# Mutational Analysis of a Minibinder Against a Histidine Phosphatase Family Protein

The target was a histidine phosphatase family protein from a hydrothermal vent metagenome.

Target sequence: MLNVVMVRHGQTEGNAGGLIQGQNDTPLTAEGIKDTLAKAVKLEKFKFNTVYSSDLGRAKHTLKALRGALPSLPEAVYSKHLREIDFGEYTGMKKEEIMPTILRHKADTSMKYPGGESGDDLIKRVRRFFTKCLDRHKNETVLVVSHYGVMETVIRKFTDRPADVPVTIDPEAVYQLCFDGLTSANVKVL

Starting binder sequence: MSEEKLKKIEKKLEKLIEKAIKKGQAKMVEALIKEVKNPEIKKLAKKVLARYLKKYGSKYEEKGKKYYKKHDDGAPPELFLLFPLLQP

The predicted pose of the binder on its target:
Amino acid sequence: MLNVVMVRHGQTEGNAGGLIQGQNDTPLTAEGIKDTLAKAVKLEKFKFNTVYSSDLGRAKHTLKALRGALPSLPEAVYSKHLREIDFGEYTGMKKEEIMPTILRHKADTSMKYPGGESGDDLIKRVRRFFTKCLDRHKNETVLVVSHYGVMETVIRKFTDRPADVPVTIDPEAVYQLCFDGLTSANVKVL
Amino acid sequence: MSEEKLKKIEKKLEKLIEKAIKKGQAKMVEALIKEVKNPEIKKLAKKVLARYLKKYGSKYEEKGKKYYKKHDDGAPPELFLLFPLLQP
Repeated sequence: MLNVVMVRHGQTEGNAGGLIQGQNDTPLTAEGIKDTLAKAVKLEKFKFNTVYSSDLGRAKHTLKALRGALPSLPEAVYSKHLREIDFGEYTGMKKEEIMPTILRHKADTSMKYPGGESGDDLIKRVRRFFTKCLDRHKNETVLVVSHYGVMETVIRKFTDRPADVPVTIDPEAVYQLCFDGLTSANVKVL
Repeated sequence: MSEEKLKKIEKKLEKLIEKAIKKGQAKMVEALIKEVKNPEIKKLAKKVLARYLKKYGSKYEEKGKKYYKKHDDGAPPELFLLFPLLQP
């Protein structure tokens, strides 16, 4: 049994501007830091054995804010497998303009963003990360700082839910997932 | 496409497009409709969108801007459900 507590990075300037970031970074906003500190309050009740984080700057900056509020957090283990999907040539474009493209790629996960990744690429690296996590951690609690696409993938692929119900990640929520094997995690939203 | 099937699709489009507009997602719905290949579905979706844009005007536009700021690569639930209806 593995208890995974997932949080998304704080709001960035790219988010505030409605831009697709993928694996390009912009700074956290003041609102992003404020919301991150609110998440830290919800995290106080956990004792984390290990902290994992995306190695992208916005995740690192979010973790720095969390550690400021929670000085007992263990040192982070950074993983490229926890990065947001690489949107390739669509990076930096306005989300509202490319929403049909995003939906097309969600409907066909074999379809690669030019210069970037496919949904299948994302699923494979997220699965690899959590398979290794389950092998390494028995009856432990881990914190994972990551991105919308990764969290959506975990909930869509590794929890017991109807396929026709859309997954929406609340960026301000803390997600607790209890794994008893990779395919049937229980989800609690804090 | 049969008239019965089109009426079923219209009912679902009305529900989802109205919800999307009330969440400030009109521009994303417009973008999606522009890429519809089936002319019967495209015409129907345009009609439904125009009806609710006339009913609500720009009332929910600021709500949409706030939504974009919070969700960097997520698809709004209404658009996720609309996509298969529009891609027959």

All structures and binding effects described here were predicted computationally, and none was measured.

## 1. Positions 27, 72 and 83

Leucine in place of binder Lys27, glycine in place of Asp72 and asparagine in place of Phe83 gave a large predicted loss. Leu27, like the lysine, only grazed target Glu96. Gly72 exchanged a salt bridge with target Arg8 for a backbone hydrogen bond to Lys95. The smaller, polar Asn83 kept target Leu103 but left Arg104 and Ala107, plausibly weakening nonpolar packing. The starting design remained the running best.

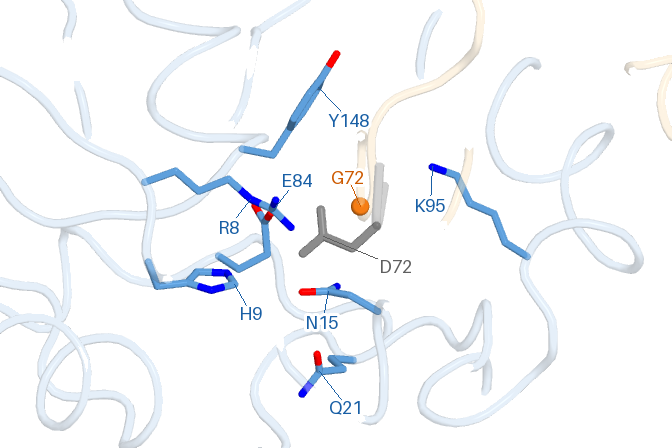
Glycine in place of Asp72 near target Arg8 and Lys95, with the old side chain gray, the new orange and target residues blue. Here and below, any dashes link polar atoms that lie close in one sampled model; some don't hold up in repeat predictions, and the text doesn't count them.

## 2. Position 75

Serine in place of binder Ala75 produced a predicted loss and was discarded. This loop residue moved from target Leu103 and Lys106 to Met99, which binder Pro76 stopped touching. A hydroxyl may have suited these largely nonpolar surroundings poorly.

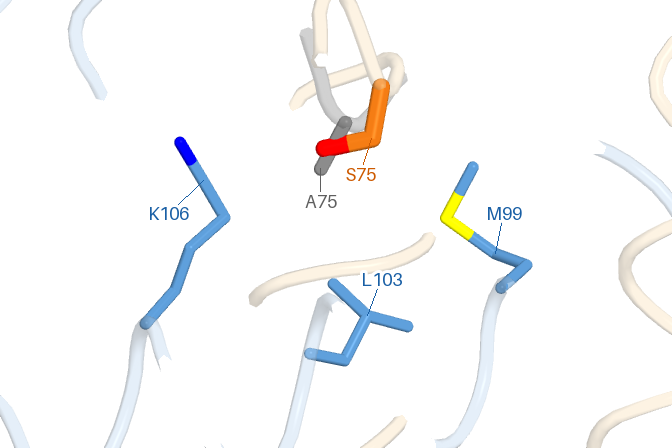
Serine in place of Ala75, with target Met99, Leu103 and Lys106.

## 3. Position 80

Glutamate in place of binder Phe80, in helix 5, yielded a predicted gain and a new running best. Phenylalanine had packed only against target Pro166. Glutamate preserved that contact, reached Leu103 and formed salt bridges with Lys106 and Arg156, which apparently outweighed the like charge of nearby target Glu152.

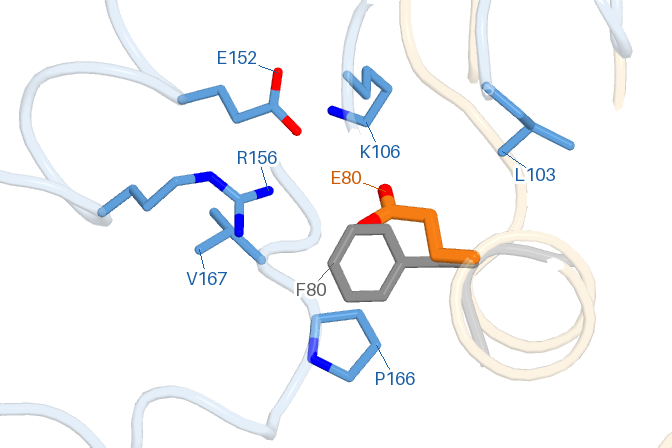
Glutamate in place of Phe80, with target Lys106, Glu152, Arg156 and Pro166.

## 4. Positions 77, 79 and 80

With glycine in place of binder Pro77, phenylalanine in place of Leu79 and glycine in place of Glu80, the predicted loss was large. The variant could not be placed reliably on the target, so its contacts were unknown. Removing the salt bridges and loosening helix 5 with two glycines were possible causes.

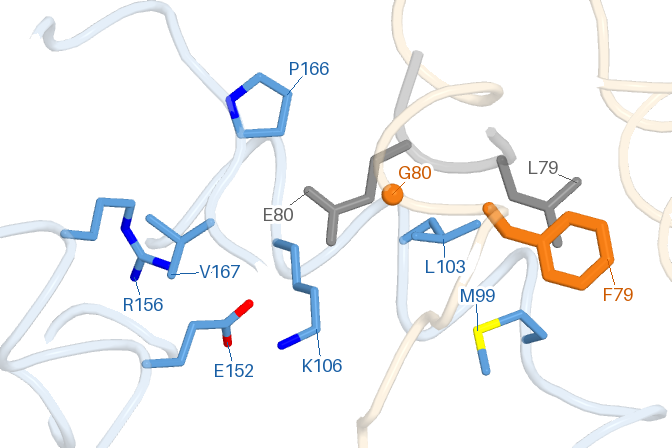
Glycine in place of Glu80 and phenylalanine in place of Leu79, with target Met99, Lys106 and Arg156.

## 5. Positions 27, 73 and 81

A predicted loss followed from arginine in place of binder Lys27, tyrosine in place of Asp73 and phenylalanine in place of Leu81. Arg27 formed a salt bridge with target Glu96, and Phe81 stayed on Pro166. Tyr73 replaced a like-charge approach to target Glu84 with a hydrogen bond and packed among Ile20, Phe87, Ile102 and Tyr148. These apparently favorable contacts left the result unexplained, although binder Tyr68 and Asp72 lost hydrogen bonds to target Glu96 and Asn15, respectively.

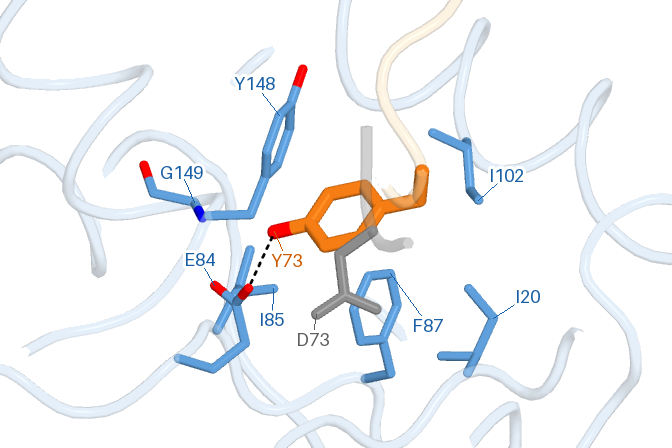
Tyrosine in place of Asp73, with target Ile20, Glu84, Phe87 and Tyr148.

## 6. Positions 31, 71 and 72

Asparagine in place of binder Ala31, phenylalanine in place of His71 and glycine in place of Asp72 brought a predicted gain, and all were carried forward. Asn31 retained target Pro100 and added a hydrogen bond to the Glu96 backbone. Phe71 packed on target Tyr148 and Thr168, whereas histidine had bonded to Lys95 through its backbone. Gly72 gave up target Arg8 and Asn15, while binder Asp73 gained a hydrogen bond to the target's Gln21 backbone. No mutation could be credited alone, but the Arg8 salt bridge, also lost in the first variant, appeared dispensable.

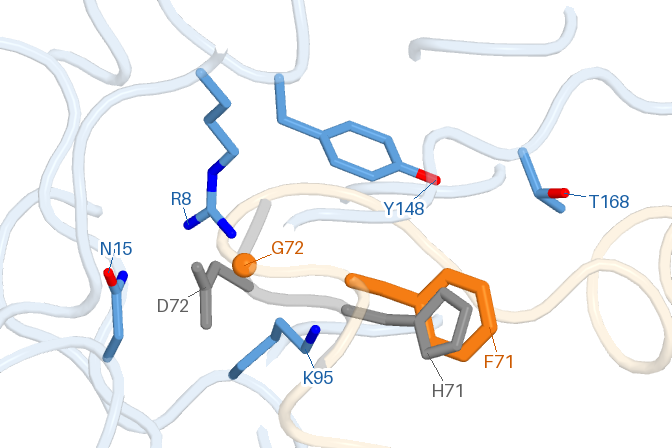
Glycine in place of Asp72 and phenylalanine in place of His71, with target Arg8, Tyr148 and Thr168.

## 7. Position 70

Methionine in place of binder Lys70, in helix 4, left predicted binding essentially unchanged and was not retained. Both residues packed against target Pro171, suggesting that the charge mattered little. The variant also showed a backbone hydrogen bond to target Arg8.

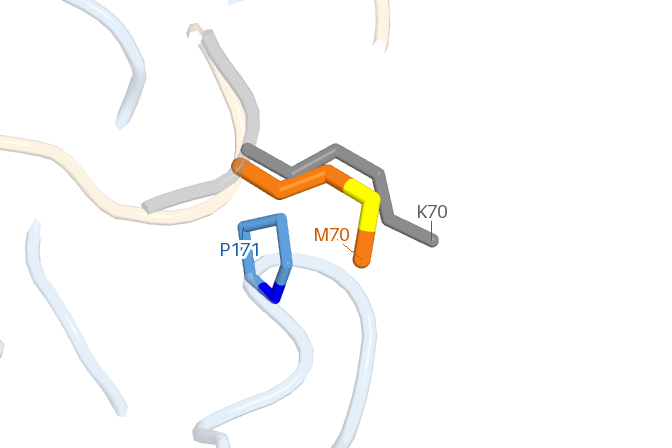
Methionine in place of Lys70, beside target Pro171.

## 8. Positions 71, 73 and 80

Leucine in place of binder Phe71, tryptophan in place of Asp73 and leucine in place of Glu80 caused a large predicted loss. Leu71 left target Thr168 and only brushed Tyr148. Trp73 packed widely, including on target Phe87 and Ile102, but lacked aspartate's hydrogen bonds to the Gln21 and Gly22 backbone. Leu80 forfeited both salt bridges. Added bulk apparently could not compensate for these specific interactions.

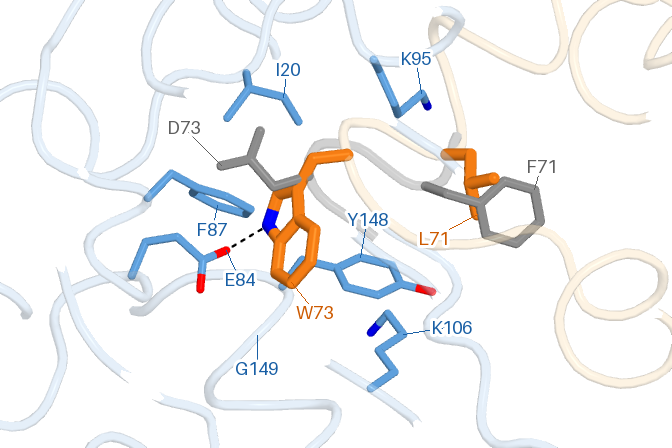
Tryptophan in place of Asp73 and leucine in place of Phe71, with target Glu84, Phe87 and Tyr148.

## 9. Positions 32, 68 and 69

The variant with isoleucine in place of binder Leu32, alanine in place of Tyr68 and serine in place of Lys69 showed a predicted gain and became the running best. Ile32 kept target Leu103 but released Pro100. Ala68 shed tyrosine's side-chain contacts with target Lys95, Glu96 and Met99, preserving the backbone hydrogen bond to Lys95. Ser69 left target Ala16, while binder Met28 gained packing on Lys95. These mostly diminished contacts did not explain the gain, though smaller side chains may have eased the fit of helix 4.

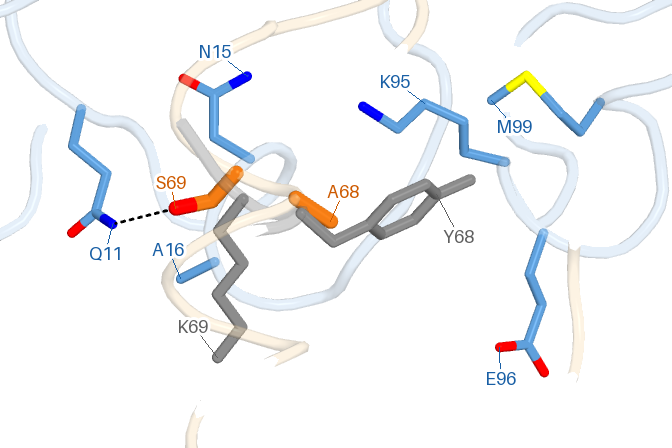
Alanine in place of Tyr68 and serine in place of Lys69, with target Ala16, Lys95 and Met99.

## 10. Positions 70, 83 and 84

Glutamine in place of binder Lys70, tyrosine in place of Phe83 and arginine in place of Pro84 made no appreciable predicted difference and were set aside. Gln70 preserved the contacts with target Arg8 and Pro171, and Tyr83 those with Leu103 and Arg104. Unlike proline, Arg84 reached the target, bonding to the Asp164 backbone, but repulsion from Arg156 may have offset this.

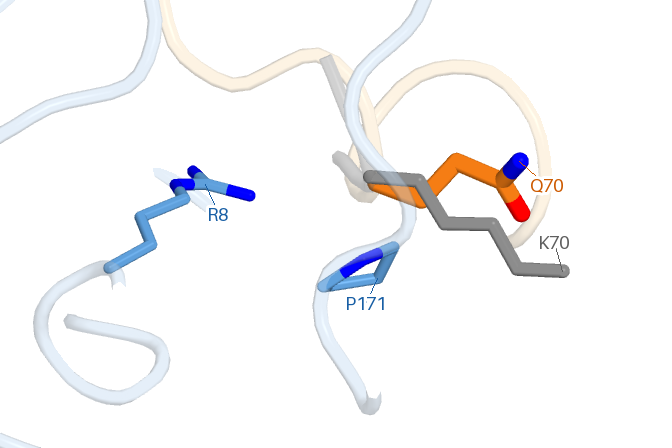
Glutamine in place of Lys70, with target Arg8 and Pro171.

## 11. Position 70

Alone, glutamine in place of binder Lys70 was also neutral in the prediction, and lysine stayed. Neither the backbone hydrogen bond to target Arg8 nor the packing on Pro171 needed a charged side chain.

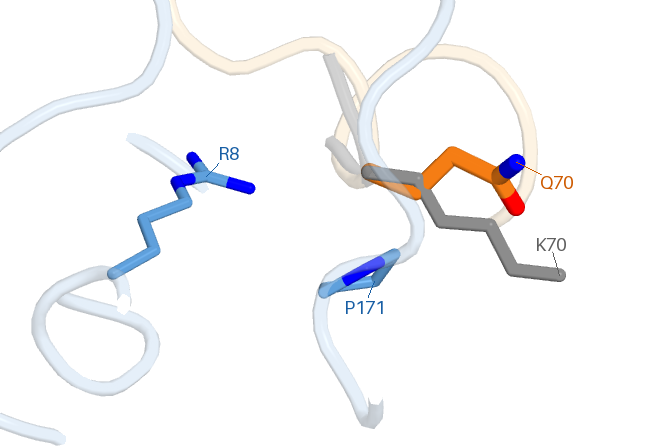
Glutamine in place of Lys70, near target Arg8 and Pro171.

## 12. Position 14

Asparagine in place of binder Glu14 had no evident predicted effect and was not adopted. Neither residue at this helix 1 position made lasting contact with the target.

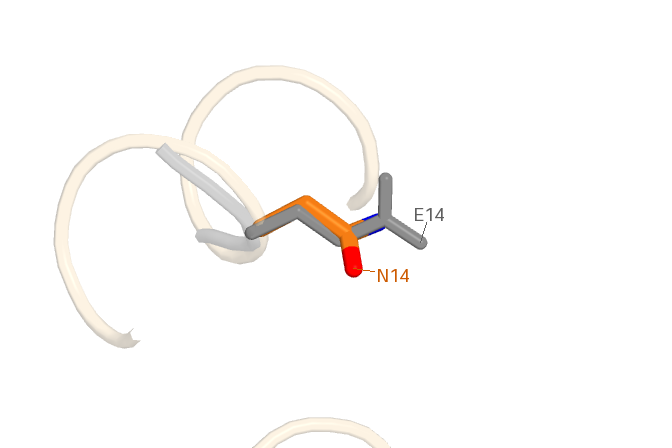
Asparagine in place of Glu14, with no target residue near enough to draw.

## 13. Positions 32, 69 and 81

A large predicted loss accompanied phenylalanine in place of binder Ile32, proline in place of Ser69 and aspartate in place of Leu81. Phe32 added packing on target Pro100 and Pro69 on Ala16, but Asp81 scarcely reached Pro166, and binder Phe71 lost target Thr168. Proline may have strained helix 4, and a carboxylate probably suited the nonpolar Pro166 ring less than leucine had.

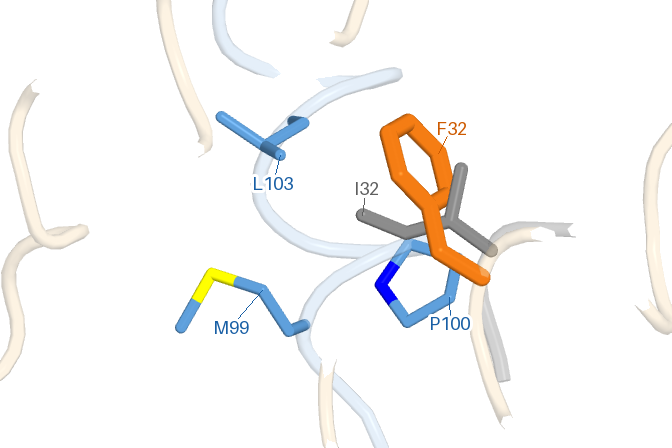
Phenylalanine in place of Ile32, with target Met99, Pro100 and Leu103.

## 14. Positions 66, 75 and 83

Combining alanine in place of binder Lys66, phenylalanine in place of Ala75 and tyrosine in place of Phe83 led to a large predicted loss. Ala66 dropped a marginal contact with target Glu31, and Tyr83, tolerated earlier, packed as before. Phe75 spread from target Met99 onto Lys95, Ile102 and Leu103, while binder Met28, Lys70 and Phe71 each lost a partner. The ring may therefore have displaced other parts of the interface.

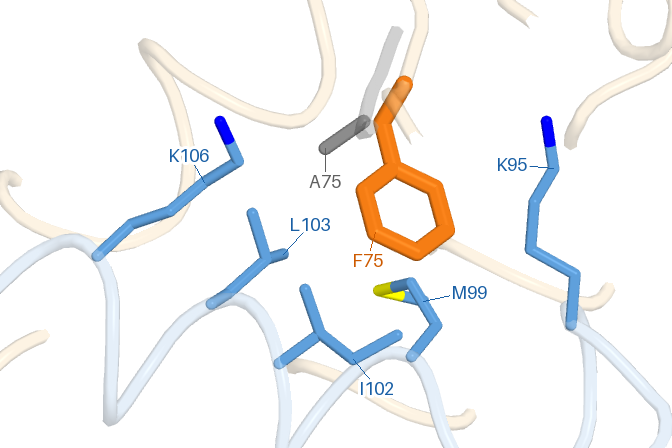
Phenylalanine in place of Ala75, with target Lys95, Met99, Ile102 and Leu103.

## 15. Position 27

With arginine in place of binder Lys27, in helix 2, predicted binding held steady, as did the running best. Both long, basic side chains lay against target Glu96, and the salt bridge of the fifth variant did not recur.

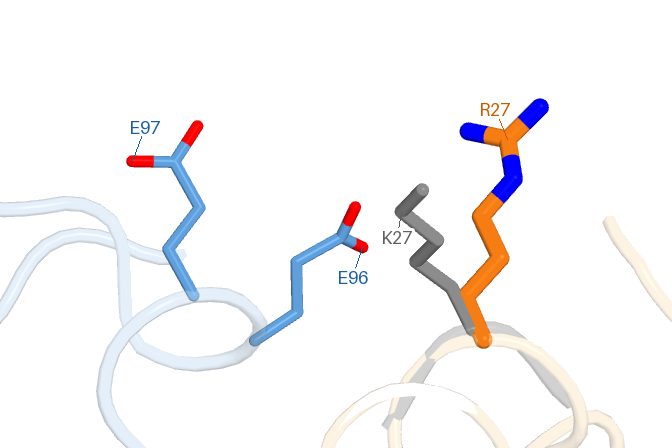
Arginine in place of Lys27, with target Glu96 and Glu97.

## 16. Positions 32, 35 and 70

Valine in place of binder Ile32, tryptophan in place of Glu35 and tryptophan in place of Lys70 gave neither a predicted gain nor a loss, and none was kept. Val32 shifted from target Leu103 to Pro100, and Trp70 reproduced lysine's contacts. Trp35 traded the salt bridge with target Arg104 for packing on Arg104 and Thr101, perhaps an even exchange.

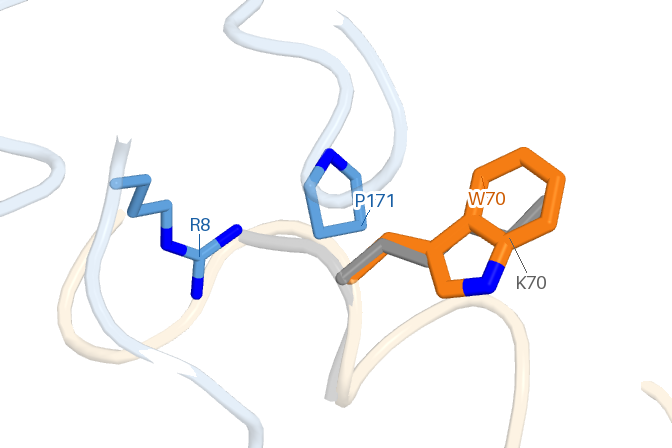
Tryptophan in place of Lys70, with target Arg8 and Pro171.

## 17. Position 51

Lysine in place of binder Arg51 scarcely altered predicted binding and was not carried forward. The mutation conserved charge at a helix 3 position with no persistent target contact.

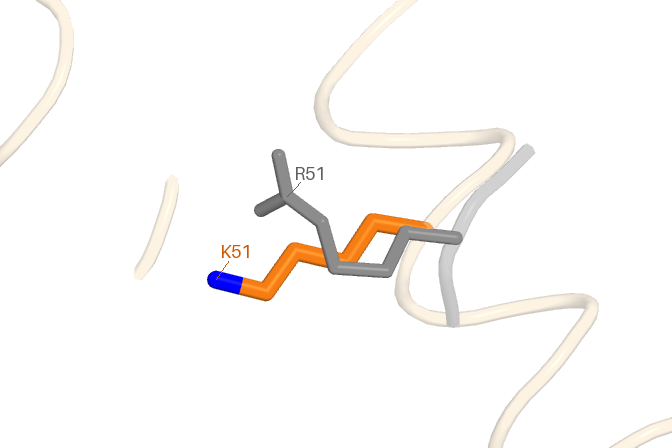
Lysine in place of Arg51, with no target residue within drawing range.

## 18. Positions 66, 69 and 76

Asparagine in place of binder Lys66, glutamate in place of Ser69 and leucine in place of Pro76 resulted in a predicted loss. Asn66 lost the slight contact with target Glu31, Glu69 packed on Asn15 and Ala16, and Leu76 remained peripheral. Although binder Asp73 gained a salt bridge with target Arg58, Ala68, Ala75 and Pro77 lost their contacts with target Lys95, Met99 and Pro166, respectively. Removing the proline may have loosened the loop.

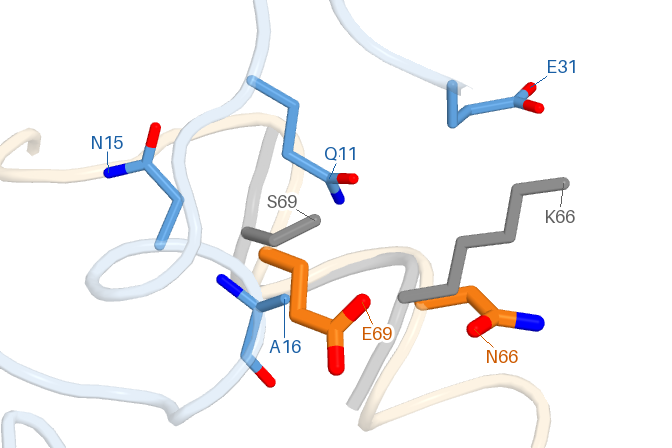
Glutamate in place of Ser69 and asparagine in place of Lys66, with target Asn15, Ala16 and Glu31.

## The resulting design and the target's preferences

The ninth variant was the best overall, with a confidently modelled interface and a large predicted gain over the start. Its new residues were Asn31, Ile32, Ala68, Ser69, Phe71, Gly72 and Glu80.

Final binder sequence: MSEEKLKKIEKKLEKLIEKAIKKGQAKMVENIIKEVKNPEIKKLAKKVLARYLKKYGSKYEEKGKKYASKFGDGAPPELELLFPLLQP

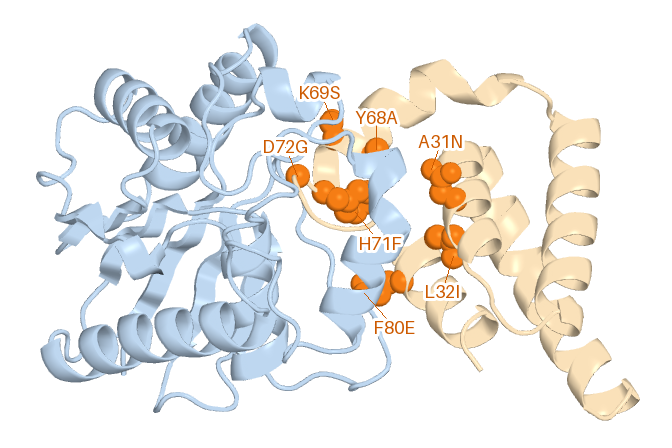
The final complex, with the target pale blue, the binder pale orange and mutated side chains as orange spheres.

The predictions most clearly favored glutamate at binder position 80, between target Lys106 and Arg156. Around it, they favored nonpolar packing by binder Met28, Ile32, Ala75, Leu79 and Phe83 along the target helix bearing Met99 and Leu103, and by Pro77 and Leu81 on target Pro166. Evidence from combined mutations supported an aromatic ring at 71 against target Tyr148, hydrogen bonding to the target backbone from Asn31 and Asp73, and small residues at 68, 69 and 72, with the binder backbone engaging target Lys95. Binder positions 27 and 70 tolerated the single mutations tried.

The predictions disfavored serine at 75 and, less certainly because other mutations accompanied them, aromatic bulk at 73 or 75, proline at 69, replacement of Pro76, glycines in helix 5, and short polar residues at 81 or 83.